A nanobody against a DUF2794 domain-containing protein

The starting design was a 123-residue nanobody that set all three CDR loops against helices and strands of its target, a DUF2794 domain-containing protein from Alphaproteobacteria. Every structure here, and every gain, loss or lack of change in binding, was computed rather than measured.

Target sequence: MDERIGAEPRSQDSSNRVVPFPTAPVVPQVAFDRSELRTLFNLYGRMVSAGEWRDYALDFRRDKAVFSIYRRSSETALFRVEKDPKLARRQGAYSVISAAGIVLKRGHDLARVLAVLEKPLRVV

Starting design: EVQLVESGGGLVQPGRSLTLSCAASGFTIELALMGWYRQAPGKQRELVAAIQYEVTKYADSVKGRFTISRDNAKNSIYLQMNSLRPEDTALYYCAKATGGARPGAPPDGYNYWGQGTQVTVSS

Co-folded model of the target and the binder:
Amino acid sequence: MDERIGAEPRSQDSSNRVVPFPTAPVVPQVAFDRSELRTLFNLYGRMVSAGEWRDYALDFRRDKAVFSIYRRSSETALFRVEKDPKLARRQGAYSVISAAGIVLKRGHDLARVLAVLEKPLRVV
Amino acid sequence: EVQLVESGGGLVQPGRSLTLSCAASGFTIELALMGWYRQAPGKQRELVAAIQYEVTKYADSVKGRFTISRDNAKNSIYLQMNSLRPEDTALYYCAKATGGARPGAPPDGYNYWGQGTQVTVSS
């Protein structure tokens, strides 16, 4: 249905029906739950305060949820944190992936997987 | 269909306050990346504030004066603008990003926009 210029468009079921708001099947998406988001954003906040990370993006896709981490003006993510339910019963749903596409850590516990991203404490 | 409707603009004197509202429909606002942008005549559209989940981001020029908030029950975001200055005069837009956009992204990271509400700060 192209454009409704006051006139009857295609005469079909005049678009007053579902067109404006398909509450239509939300395409199934994988998302982080509230506990996972709290864990992610707690880490993110610490790393931004430390000057290591600058920006993020969240993407809830059909097959996985992705949290991407960026340095300043870089267009390429430094890291991605992925939740892939298909892996939950195998190596674990969570993974941290480097900019080069290398899996740095995978596992069943998000906090443990994220630990690979934390800077070592300065020892002295 | 995603729709964003802004309201609350008007003429106010410098130093006063104004609250903008953006009612969203066609999606649930809680986890969406939402933002307020503004455009003064002859200028490019610029970020004012963004919100996603519990994260907020502000342009340096409005930090400490403006506050973005979200009401999930009303599926709306708000912009509380305090200590208004003449340079805040602009058309204010509500925007929604698609997935994968960064809160600090330029306007091209946002795919849905309202029609805008005018804010004029003048003696």
């Amino acid at each position: 249905m192209d454009e409704r210029i006051g006139a009857e468009p295609r005469s079909q079921d005049s678009s007053n029906r579902v067109v404006p708001f398909p509450t239509a099947p939300v395409v199934p998406q994988v998302a982080f739950d509230r506990s996972e988001l709290r864990t992610l954003f707690n880490l993110y906040g610490r790393m931004v305060s430390a000057g290591e990370w600058r920006d993020y993006a969240l993407d809830f896709r059909r097959d996985k949820a992705v949290f991407s981490i960026y340095r300043r003006s870089s267009e390429t993510a430094l890291f991605r944190v992925e939740k892939d339910p298909k892996l939950a019963r195998r190596q674990g749903a969570y993974s941290v992936i480097s900019a080069a596409g290398i899996v740095l850590k995978r596992g069943h516990d998000l906090a443990r997987v994220l630990a690979v991203l934390e800077k070592p404490l300065r020892v002295v | 269909e995603v729709q964003l409707v802004e309201s609350g603009g008007g003429l106010v004197q410098p130093g006063r306050s104004l609250t903008l509202s953006c009612a969203a429909s066609g999606f649930t606002i809680e986890l969406a990346l939402m933002g307020w942008y503004r455009q003064a005549p002859g200028k490019q559209r610029e970020l004012v504030a963004a919100i996603q989940y519990e994260v907020t981001k502000y342009a340096d020029s409005v930090k400490g004066r403006f506050t973005i908030s979200r009401d999930n029950a009303k599926n709306s975001i708000y912009l509380q603008m305090n200590s208004l200055r003449p340079e805040d005069t602009a058309l204010y837009y509500c925007a929604k990003a698609t997935g994968g956009a960064r809160p600090g992204a330029p306007p091209d990271g946002y795919n849905y926009w309202g029609q805008g509400t005018q804010v004029t700060v003048s003696s």

Numbering is sequential along each chain, not by an antibody scheme. The binder's L31, Y53 and V55 covered a hydrophobic patch formed by target L37, F41, Y56 and F60. In CDR3, G100 made a main-chain hydrogen bond with target L58. Salt bridges joined binder E30 to target R34, and binder K57 and R102 to target D55. All replacements below were made in the binder.

1. R102H replaced an arginine that lay against target D55 and Y70, paired with the charge of D55 and hydrogen-bonded to the S74 backbone. It was predicted to be strongly unfavorable for binding. The binder moved, and the histidine rested on target A57. A shorter, mostly neutral side chain probably could not reach or satisfy the same partners.

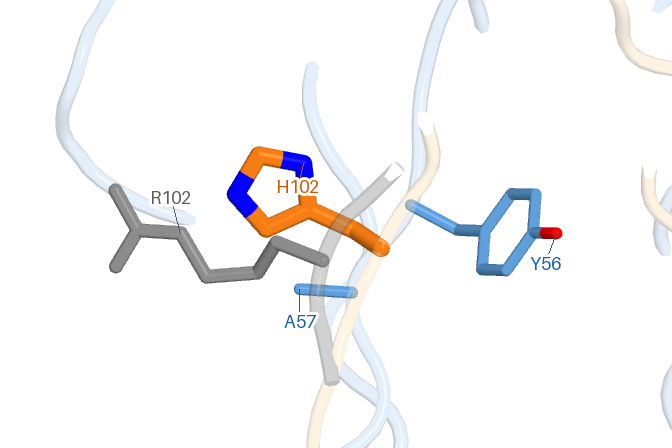
R102H near target Y56 and A57, with the old binder laid onto the new pose, the old side chain gray, the new one orange and target residues blue. The close-ups each come from a single predicted structure, whose polar contacts are dashed; the text counts only contacts that most of the models share.

2. Consider Y53L with R102E, which changed both that arginine and the tyrosine covering target L37 and F41. The pair greatly worsened predicted binding. The design could not be placed reliably on the target. Repulsion between the glutamate and target D55 was a plausible cause, though the lost aromatic ring may also have mattered.

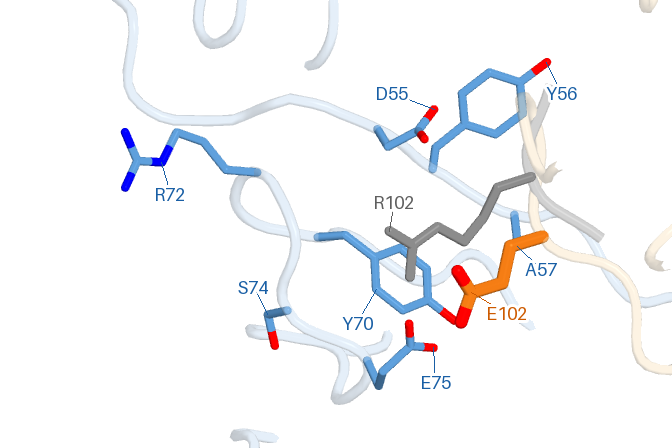
R102E laid onto the earlier design's pose, near target D55, Y70 and S74.

3. K57N replaced the lysine that bridged to target D55. Relative to the running best, still the starting design, modelled affinity was about the same. The asparagine found no lasting partner, the binder shifted, and its R102 also lost the bridge to D55. These ion pairs therefore seemed dispensable in this setting.

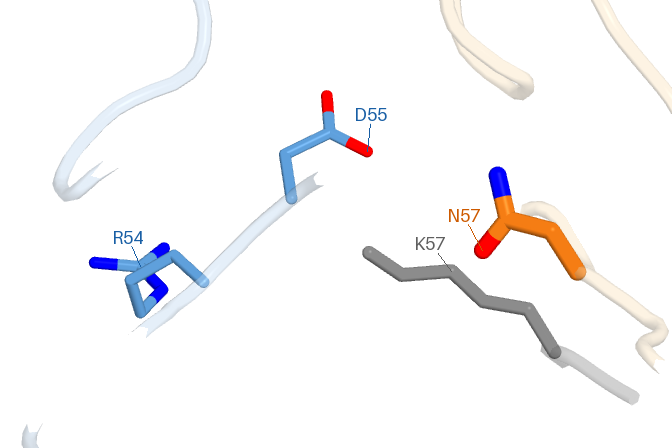
K57N beside target R54 and D55.

4. T28S and E30S altered CDR1, where the threonine had no stable contact and the glutamate paired with target R34. Together they seemed to help predicted binding, and the design became the running best. Neither serine engaged the target steadily, and as the binder resettled, its R102 lost the bridge to target D55. The contacts did not explain the gain.

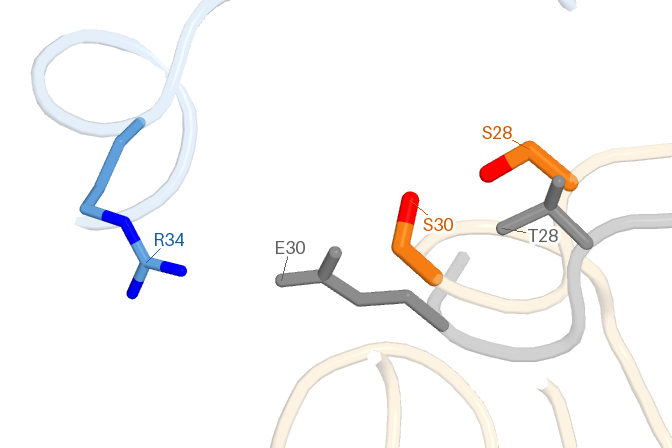
T28S and E30S, shown with target R34.

5. E54I replaced a CDR2 glutamate that had no persistent contact with the target. It was computed to be favorable for binding and was carried forward. In an adjusted pose, the isoleucine lay along target I5, G6, A7 and E8, with a main-chain hydrogen bond to G6. Binder T56 paired its backbone with target R4, and binder V55 and K57 reached target E3 and M1, although R102 lost its bond to target S74. A β-branched, nonpolar residue may have encouraged this strand-like pairing with the target's N-terminal segment.

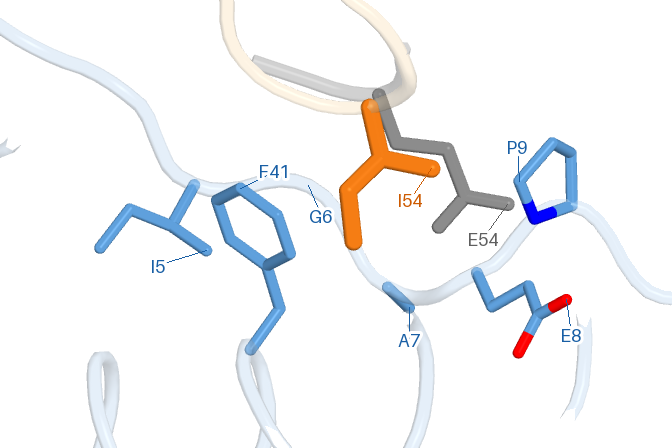
E54I near target I5, G6, A7 and E8, with the old binder laid onto the new pose.

6. Consider G99P with P103F, at a glycine that grazed target L58 and D59 and a proline that rested on target Y56. The pair worsened predicted binding. The binder shifted, and F103 kept the Y56 contact while adding a main-chain hydrogen bond to it. P99 stayed marginal, and R102 lost contact with target A57. Proline at 99 may have constrained the loop badly, but the two effects were not separated.

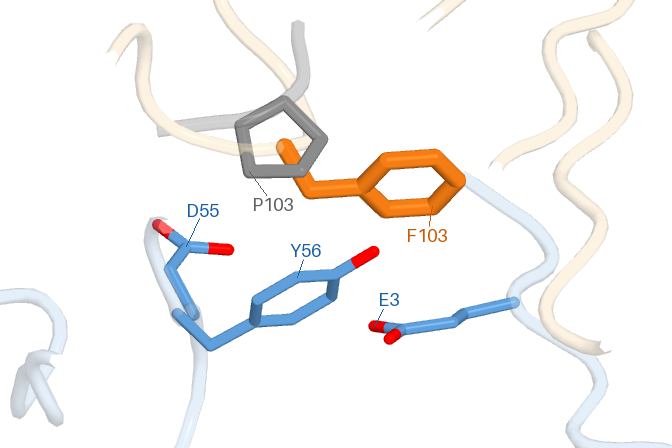
P103F beside target E3, D55 and Y56.

7. K57M and R102S removed two positive charges. By now the lysine touched target M1 and bridged to E3 and D55. The arginine again bridged to target D55, lay against A57, Y70 and S73, and bonded to the backbones of R72, S73 and E75. Relative to the running best, expected affinity was sharply lowered. No dependable binding mode emerged, plausibly because this acidic region had lost both cationic partners at once.

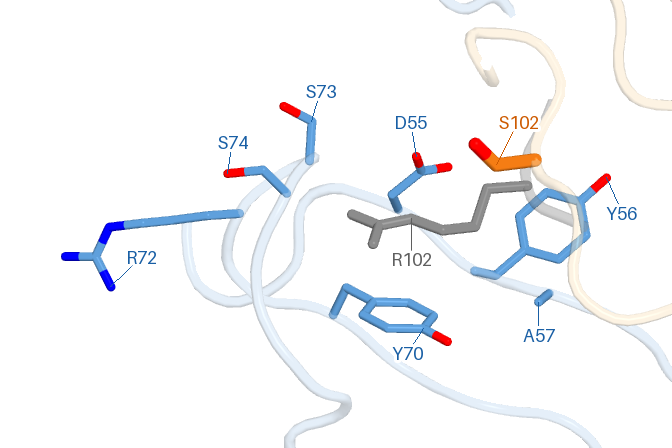
R102S laid onto the earlier design's pose, near target D55, Y70, R72 and S73.

8. P103F and G104N changed the proline on target Y56 and a glycine that only brushed target M1. In the prediction they appeared to help binding, and both entered the running best. F103 contacted target E3 and Y56, and its backbone hydrogen-bonded to D55 and to the main chain of Y56. N104 bonded to target D55 through both backbone and side chain. Meanwhile R102 regained target S74 but let go of A57 and E75. Replacing proline frees a backbone NH, and the fuller network around D55 probably helped, though neither replacement was tested alone.

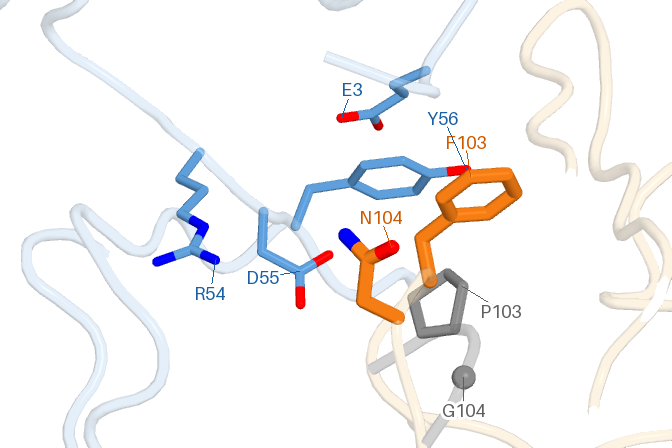
P103F and G104N with target E3, R54, D55 and Y56.

9. V55I enlarged a valine nestled among target E3, I5, F41 and Y56. It was predicted to be roughly neutral for binding and was not kept. The isoleucine retained only F41 and Y56, suggesting that the extra carbon found nothing useful to fill.

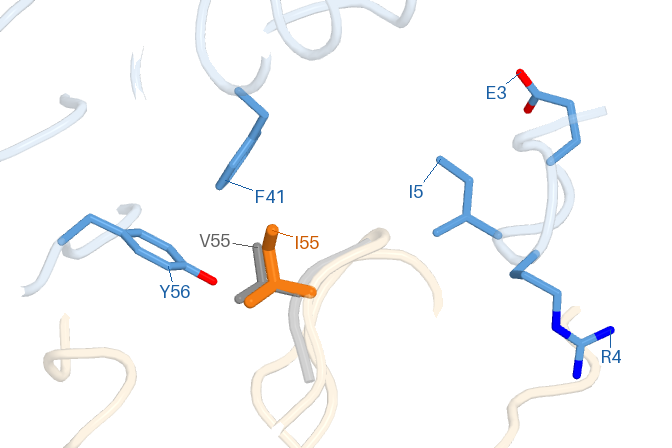
V55I among target E3, I5, F41 and Y56.

10. Consider the same V55I alongside L31F, at the leucine that touched target L37 and F60. This combination weakened modelled binding. F31 kept both partners, but the binder was displaced, I55 held only target F41, and I54 no longer lay against target G6. Since V55I alone had been neutral, the bulkier ring was the likelier cause, by itself or in combination.

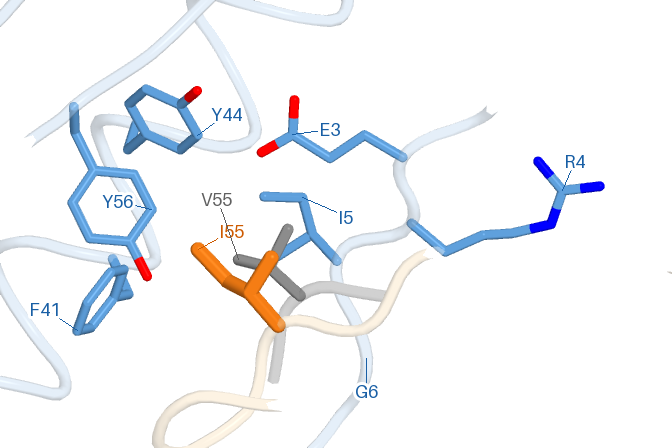
V55I with target I5, G6, F41 and Y56.

11. Q52N shortened a glutamine that touched and hydrogen-bonded to target Y56, while G100T replaced the glycine paired with the backbone of target L58. Against the running best, predicted affinity fell steeply. The model gave no trustworthy placement. The shorter amide may have missed Y56, or the threonine may have crowded the target's strand.

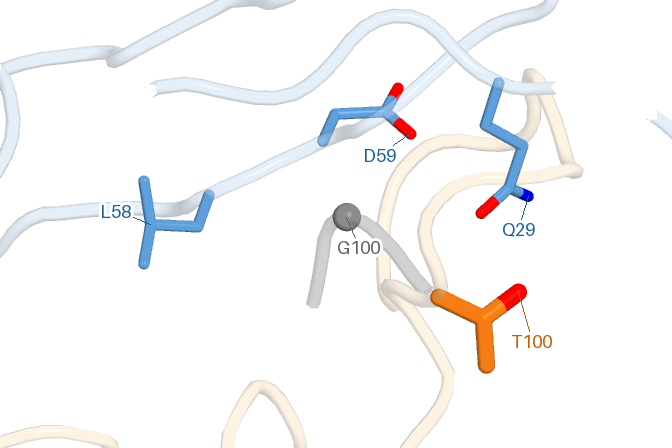
G100T laid onto the earlier design's pose, near target Q29, L58 and D59.

12. I54Q and G100S replaced the isoleucine lying along target I5 to E8 and the glycine bonded to target L58. They seemed to hurt computed binding. The binder shifted, both new residues made only glancing contacts, and the main-chain bonds to target G6 and L58 disappeared. F103 also left target E3. Either lost backbone pairing could have contributed.

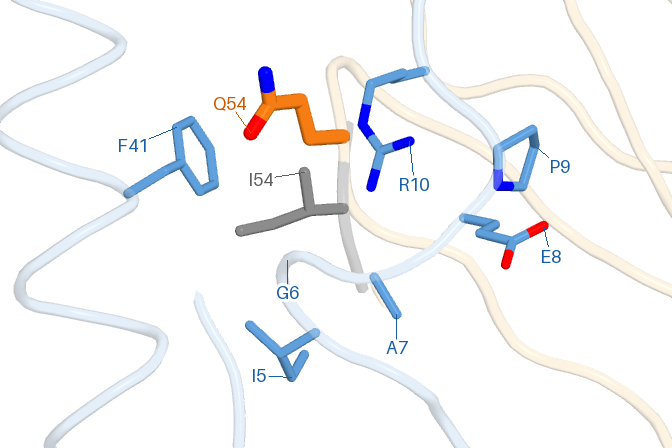
I54Q near target G6, A7, P9 and R10.

13. A101L and N104R enlarged an alanine that skimmed target Y56, A57 and L58 and the asparagine bonded to target D55. The pair was predicted to be highly unfavorable for binding. No reliable complex was obtained. Although arginine could in principle pair with D55, the closely fitted loop may have lacked room for one or both side chains.

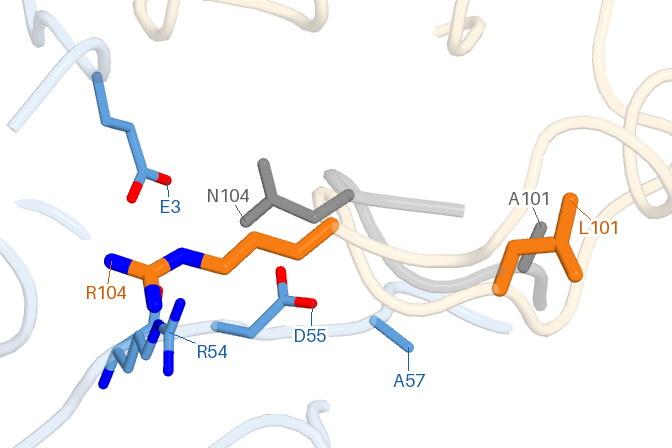
A101L and N104R laid onto the earlier design's pose, near target E3, R54, D55 and A57.

14. Consider I54E, which restored glutamate in place of the isoleucine on target I5 to E8, with D108S, at a position lacking stable contacts. The pair left predicted binding about where it was and was not adopted. E54 had no regular partner, the binder moved, and its T56 and Y58 lost their backbone bonds to target R4 and D2. The contacts did not explain why this cost so little, given the gain in design 5. D108S may have compensated, or the revised CDR3 may have made that pairing less important.

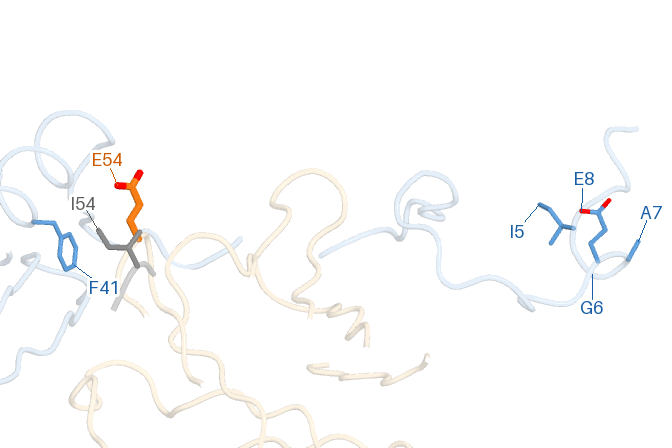
I54E near target I5, G6, A7 and E8.

15. R102L replaced the arginine that lay against target D55, Y70 and S73, bridged to D55 and bonded to the backbones of R72 and S74. Relative to the running best, modelled affinity was lowered. Leucine still touched D55, Y70 and S73 but made none of the polar bonds, and new hydrogen bonds from binder N104 to target E3 and R54 did not make up the difference. The site apparently needed the guanidinium group as well as the aliphatic stem.

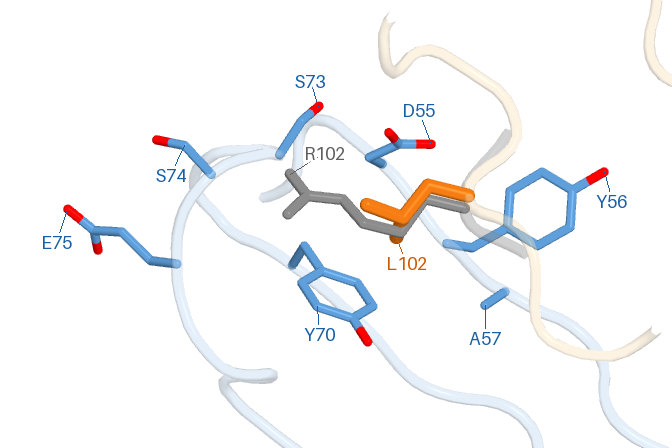
R102L beside target D55, Y70, S73 and S74.

The best design overall was design 8, carrying T28S, E30S, E54I, P103F and G104N. It was predicted to bind far better than the start, with a confidently modelled interface.

Final design: EVQLVESGGGLVQPGRSLTLSCAASGFSISLALMGWYRQAPGKQRELVAAIQYIVTKYADSVKGRFTISRDNAKNSIYLQMNSLRPEDTALYYCAKATGGARFNAPPDGYNYWGQGTQVTVSS

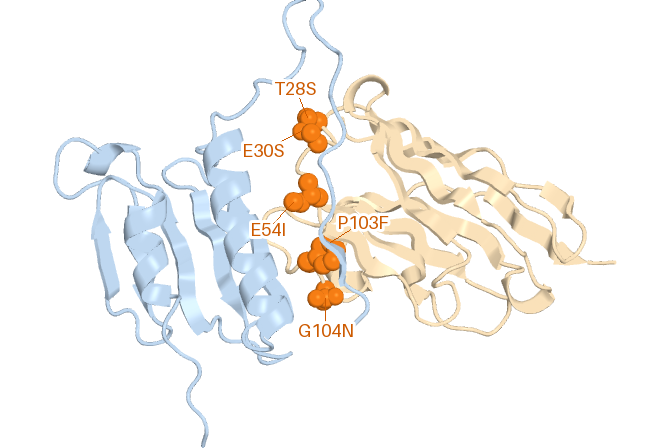
The whole final complex, with the target pale blue, the binder pale orange and the side chains that differ from the start as orange spheres.

The predictions favored a binder that covered target L37, F41, Y56 and F60 with the largely nonpolar L31, Y53 and V55, while Q52 hydrogen-bonded to Y56. They favored isoleucine at binder position 54, beside the target's N-terminal strand, although its advantage seemed to depend on context. In CDR3, the preferred arrangement was glycine at 100 against target L58, arginine at 102 reaching target D55 and the nearby loop backbone, and an aromatic F103 with a small polar N104 over target Y56 and D55. Serines at 28 and 30 were favored as a pair, for no evident structural reason.

The predictions argued most clearly against replacing R102. With less certainty, because the replacements came in pairs, they also disfavored proline at 99, a side chain at 100, a shorter amide at 52, and more bulk at 31, 101 or 104.